User: The target is the GTPase Der C-terminal KH-domain-like domain-containing protein from Bacteroidota, possibly just one domain of it.

Target sequence: MKAVTGEVPTSELNTVILKAIESYHPPVVRGHPVKIKFVTQLPTATPSFAFFCNFPDDIKTPYRNYLENQLRSKFPLSGVPVRIYFRQK

Starting antibody Fv, with heavy (H:) and light (L:) chains each numbered sequentially: VH: EVQLVQSGAEVKKPGESLKISCQAFGYTFTNHPIEWIRQMPGQGLEWIGLIRTSQSQPNYNENFKGQATLSADKSSSTAYLQWSSLKASDTAMYFCARIDDNDVYNTALDYWGQGTMVTVSS VL: DVVMTQTPLSLPVTPGEPASISCTSGQSVLNKNGYNLLHWYLQKPGQSPKLLIYKASDRASGVPDRFSGSGSGTDFTLKISRVEAEDVGVYFCSQGLHSPLTFGQGTKLEIK

Advisor: All structures and outcomes here are computed, and none has been confirmed by experiment.

User: The first trial pairs E to F at position H:35 with Q to A at position H:57. What happens?

Advisor: Computed binding goes down sharply. H:E35 originally forms a salt bridge with the target's R30, while H:Q57 hydrogen-bonds to the N54 backbone and lies against F55 and Q88. The variant cannot be placed reliably, but losing the charge and the hydrogen-bonding side chain could both matter.

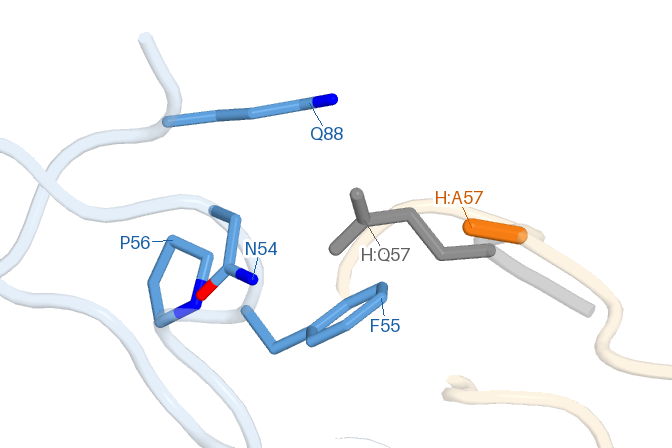
Q to A at position H:57, overlaid on the earlier pose near N54, F55 and Q88, with the old side chain gray, the new orange and target residues blue. Dashes in these pictures mark polar contacts in a single prediction; the text goes by what most predictions agree on, which may be fewer bonds.

User: What about K to N at position L:32 and Y to S at position L:35?

Advisor: That is a predicted loss. L:N32 still touches the target's H25, but L:S35 gives up tyrosine's hydrogen bond and packing with Y24, probably because serine is too short. L:L97 also loses V28. The starting design stays.

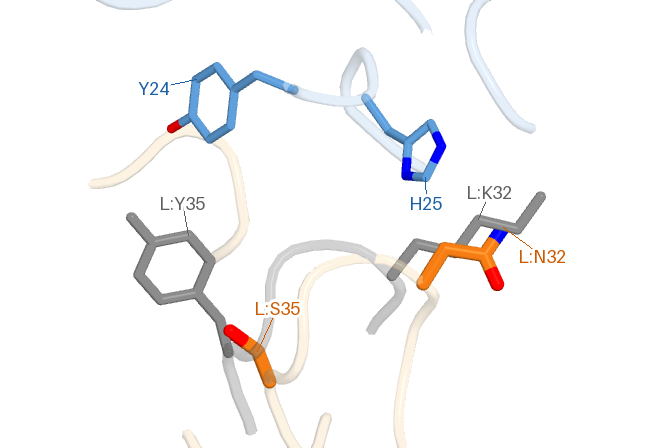
K to N at position L:32 and Y to S at position L:35, with target Y24 and H25.

User: And Q to Y at position H:55 with I to L at position H:99?

Advisor: This ranks higher and becomes the best design so far. In CDR-H2, H:Y55 keeps glutamine's contact with the target's P56 and its backbone hydrogen bond to D57, and now also rests against D57 and Q88. In CDR-H3, H:L99 settles against V29, which isoleucine only grazed. Fuller packing may explain the gain, though either mutation could be responsible.

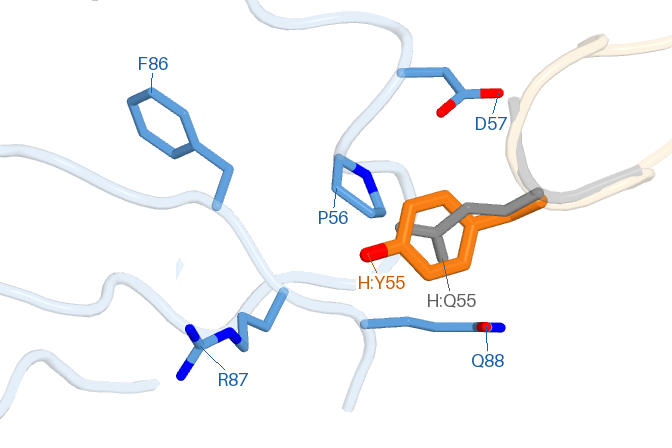
Q to Y at position H:55, with target P56, D57 and Q88.

User: How do Q to N at position H:57 and N to Y at position L:33 fare?

Advisor: They are computed to be strongly unfavorable. The shorter H:N57 stays against the target's F55 but trades a hydrogen bond to the N54 backbone for one to Q88. L:Y33 touches Y24 but lacks asparagine's hydrogen bonds to H25. CDR-H3 also loses contacts with V29, Y63 and Y24, suggesting a wider loosening.

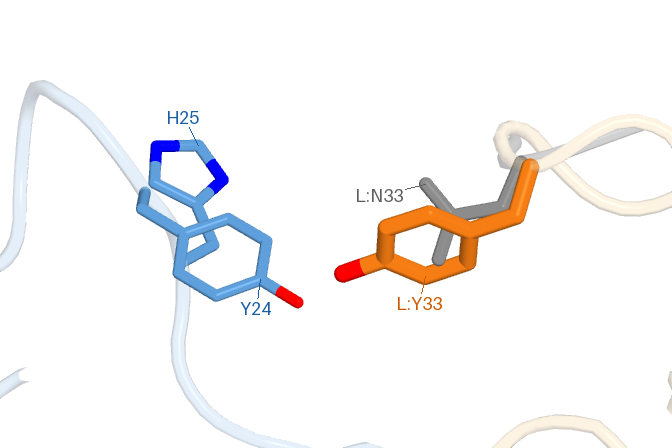
N to Y at position L:33 near target Y24 and H25, with the old binder overlaid on the new pose.

User: Suppose we combine E to D at position H:35, L to N at position H:50 and S to Y at position L:99?

Advisor: The predicted loss is large. All three original residues meet the target's R30: H:E35 by a salt bridge, H:L50 by packing and L:S99 by a hydrogen bond to its backbone. No dependable pose emerges, so I can only infer that a shorter acid, a polar replacement for leucine or a bulky ring disrupts this site.

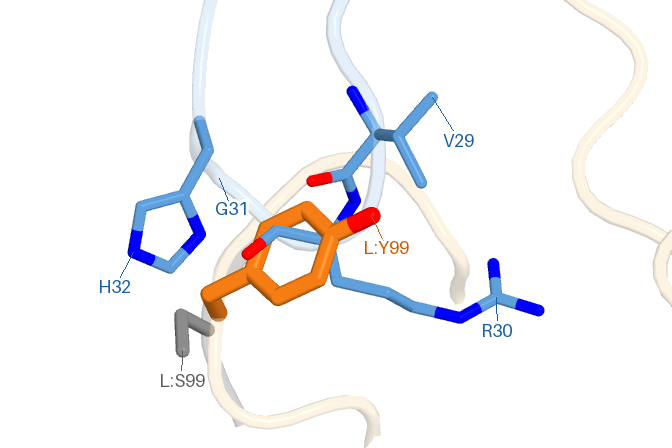
S to Y at position L:99, overlaid on the earlier pose near target R30, G31 and H32.

User: What do N to Y at position H:31 and S to T at position L:99 do?

Advisor: They are predicted to destabilize the complex considerably. Locally little suffers: H:Y31 keeps a backbone hydrogen bond to the target's K60, and L:T99 bonds to the backbone of G31 as well as R30. However, H:R52 shifts from packing against D57 and D58 toward V29 and H32, and H:S54 loses its bond to D57. That CDR-H2 rearrangement may be the cost.

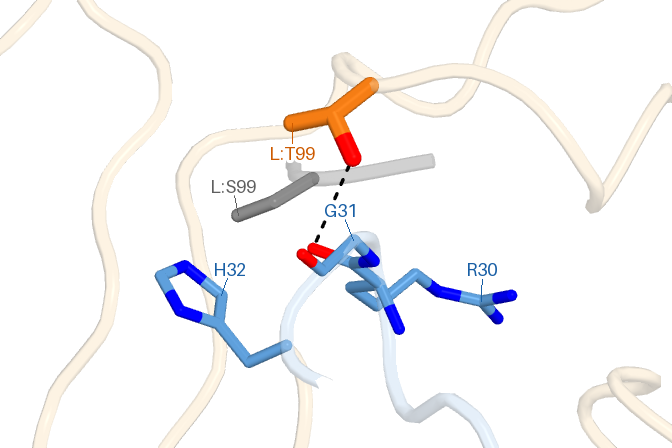
S to T at position L:99, with target R30, G31 and H32.

User: What about Q to N at position H:57, T to D at position H:107 and N to Y at position L:33 together?

Advisor: Computed binding goes up, and all three carry forward in the best design so far. H:D107 keeps threonine's backbone hydrogen bond to the target's R30 and adds packing and a salt bridge. H:N57 again bonds to Q88, and L:Y33 now leans on H25. H:D100 gains a salt bridge and backbone bond with K60, although H:N31 loses its bond there.

The other two mutations ranked far lower by themselves, so the aspartate makes the difference in this background, plausibly by complementing arginine's positive charge.

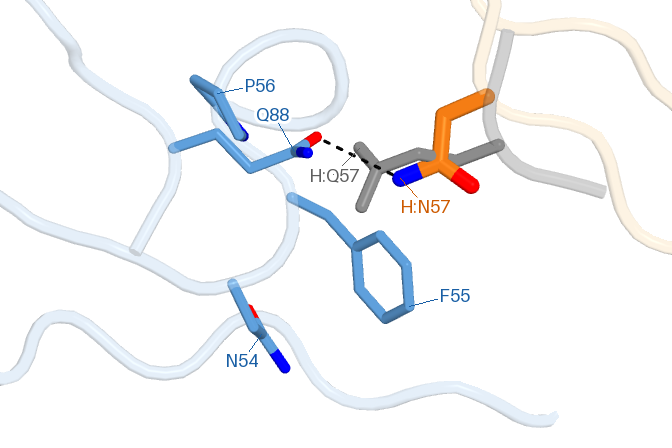
Q to N at position H:57, with target N54, F55 and Q88.

User: And P to T at position H:58 with D to P at position H:100?

Advisor: The pair ranks lower. Neither residue at H:58 holds onto the target. Proline at H:100, having no charge or backbone NH, loses both links to the target's K60. H:D101 takes over the salt bridge but gives up its hydrogen bonds to T61, apparently a poor exchange.

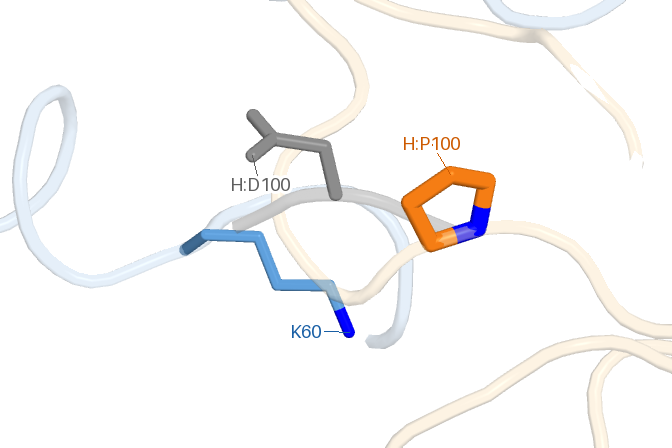
D to P at position H:100, with target K60.

User: What if D to P at position H:100 comes with N to H at position L:31?

Advisor: This is also computed to be unfavorable. H:P100 only brushes the target's K60, and L:31 has no lasting contact before or after. H:V104 loses Y24 too, despite new hydrogen bonds to D57 and H25 elsewhere. The lost K60 interactions are a plausible cause, but proline is never tried alone.

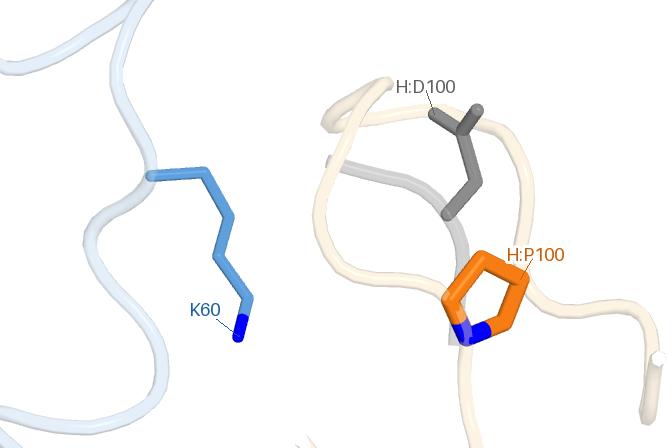
D to P at position H:100, with target K60.

User: Then P to T at position H:58 with N to H at position L:31?

Advisor: Computed binding goes down. Neither position engages the target consistently, with old or new side chains, so the contacts don't explain it. It does mean that the previous two losses cannot be pinned on H:P100 alone.

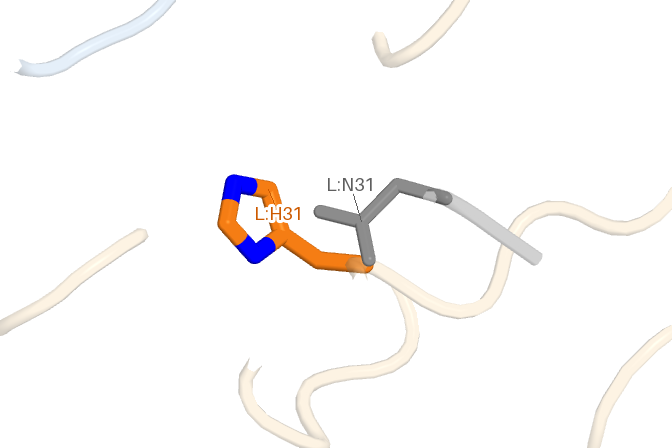
N to H at position L:31, with no target residue close enough to draw.

User: How about T to K at position H:30 and N to W at position H:102?

Advisor: That ranks far lower. H:T30 only skims the target's D57, and H:N102 its P62. Much larger side chains may crowd these edges, but the variant's pose is too uncertain to tell.

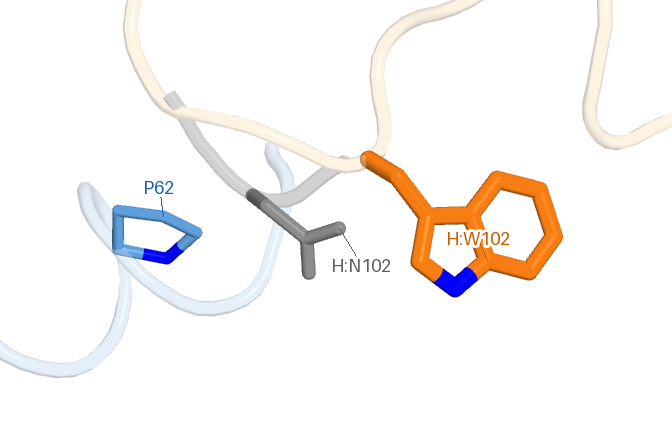
N to W at position H:102, with target P62.

User: What happens with V to P at position H:104 and D to T at position H:107?

Advisor: There is a large predicted loss. H:V104 nestles among the target's Y24, P27, P62 and Y63, whereas proline keeps only a faint touch on P27. H:T107 retains the backbone bond to R30 without the salt bridge or packing, and H:D100 lets go of K60. Both hydrophobic fit and charge pairing seem to suffer.

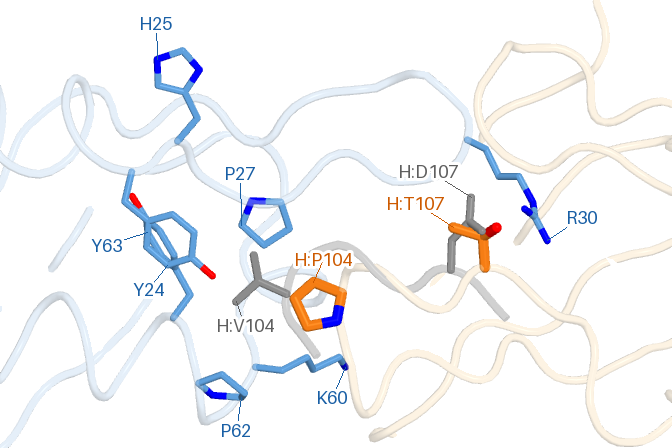
V to P at position H:104 and D to T at position H:107, with target Y24, P27, R30, K60, P62 and Y63.

User: And P to T at position H:58 with D to A at position H:110?

Advisor: These are predicted to stabilize the complex, and both join the best design so far. Neither position makes a sustained target contact before or after. Elsewhere, H:P33, H:T53 and H:S54 gain interactions with the target's D57, while H:Y55 loses its backbone bond to it. The effect is presumably indirect, perhaps through loop shape. H:T58 also appeared in two lower-ranking pairs, which hints at H:A110 without isolating it.

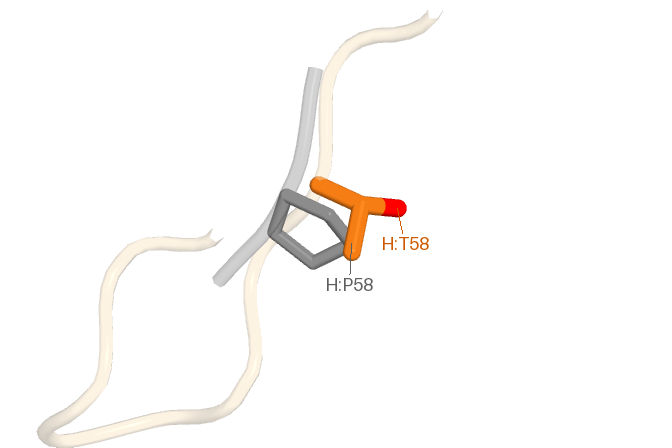
P to T at position H:58, with no target residue close enough to draw.

User: What about N to G at position H:102 and L to I at position L:101?

Advisor: Computed binding is essentially unchanged, so neither is kept. H:G102 grazes the target's P62 as asparagine did, and L:I101 lies against R30 like leucine, although H:D107 loses its packing there. The similar hydrophobic side chain appears to be tolerated.

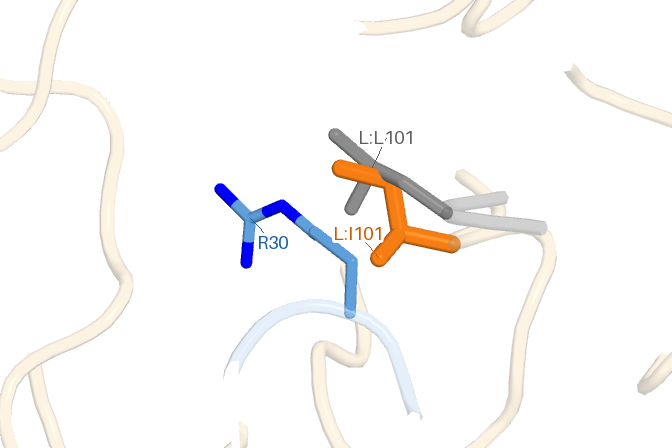
L to I at position L:101, with target R30.

User: And R to P at position H:52 with N to L at position H:106?

Advisor: Computed binding goes down steeply. H:R52 lies against the target's F55, D57 and D58 and forms a salt bridge with D58, while H:N106 makes a backbone hydrogen bond to K60. The variant has no trustworthy pose. Proline cannot make that salt bridge and may distort CDR-H2, but leucine could contribute too.

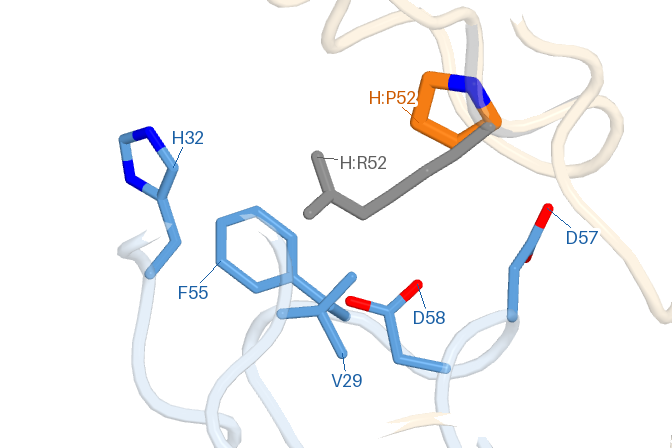
R to P at position H:52, overlaid on the earlier pose near target F55, D57 and D58.

User: Which design is best overall?

Advisor: The design from trial 13 ranks far higher than the start and has a confidently predicted interface. It carries H:Y55, H:N57, H:T58, H:L99, H:D107, H:A110 and L:Y33.

Its sequence is: VH: EVQLVQSGAEVKKPGESLKISCQAFGYTFTNHPIEWIRQMPGQGLEWIGLIRTSYSNTNYNENFKGQATLSADKSSSTAYLQWSSLKASDTAMYFCARLDDNDVYNDALAYWGQGTMVTVSS VL: DVVMTQTPLSLPVTPGEPASISCTSGQSVLNKYGYNLLHWYLQKPGQSPKLLIYKASDRASGVPDRFSGSGSGTDFTLKISRVEAEDVGVYFCSQGLHSPLTFGQGTKLEIK

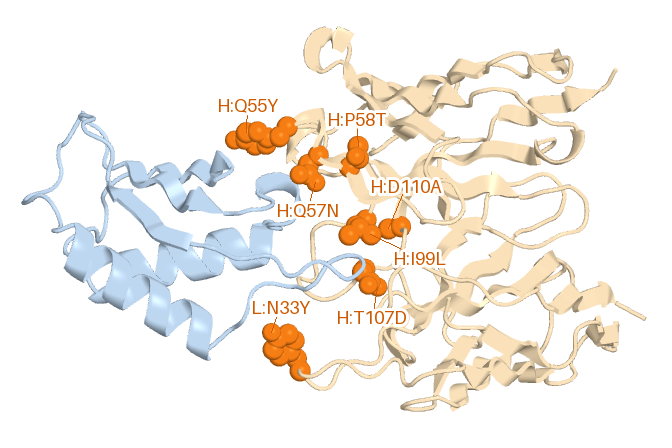
The final complex, with the target pale blue, the binder pale orange and the side chains that differ from the start as orange spheres.

User: What does this target want from a binder?

Advisor: The predictions favor acids facing its exposed basic residues. R30 pairs with H:E35 and H:D107, the latter having the clearest support, while H:W47, H:L50 and L:L101 provide hydrophobic walls and a small L:S99 bonds to its backbone. K60 pairs with H:D100, with H:D101 holding the neighboring T61.

Along the target's F55 to D58, they favor a positive H:R52 for D58, hydrogen bonds from H:T53 and H:S54 to D57, and an aromatic H:Y55 against P56 and Q88. The patch of Y24, P27, P62 and Y63 suits a compact hydrophobic H:V104, with aromatic H:Y105 beside it.

They argue against proline at H:52, H:100 or H:104, disturbing the residues around R30, shrinking L:Y35, adding bulk at H:30 and H:102, and using H:N57 with L:Y33 without H:D107. Since these mutations came in combinations, the warnings about individual positions remain inferences.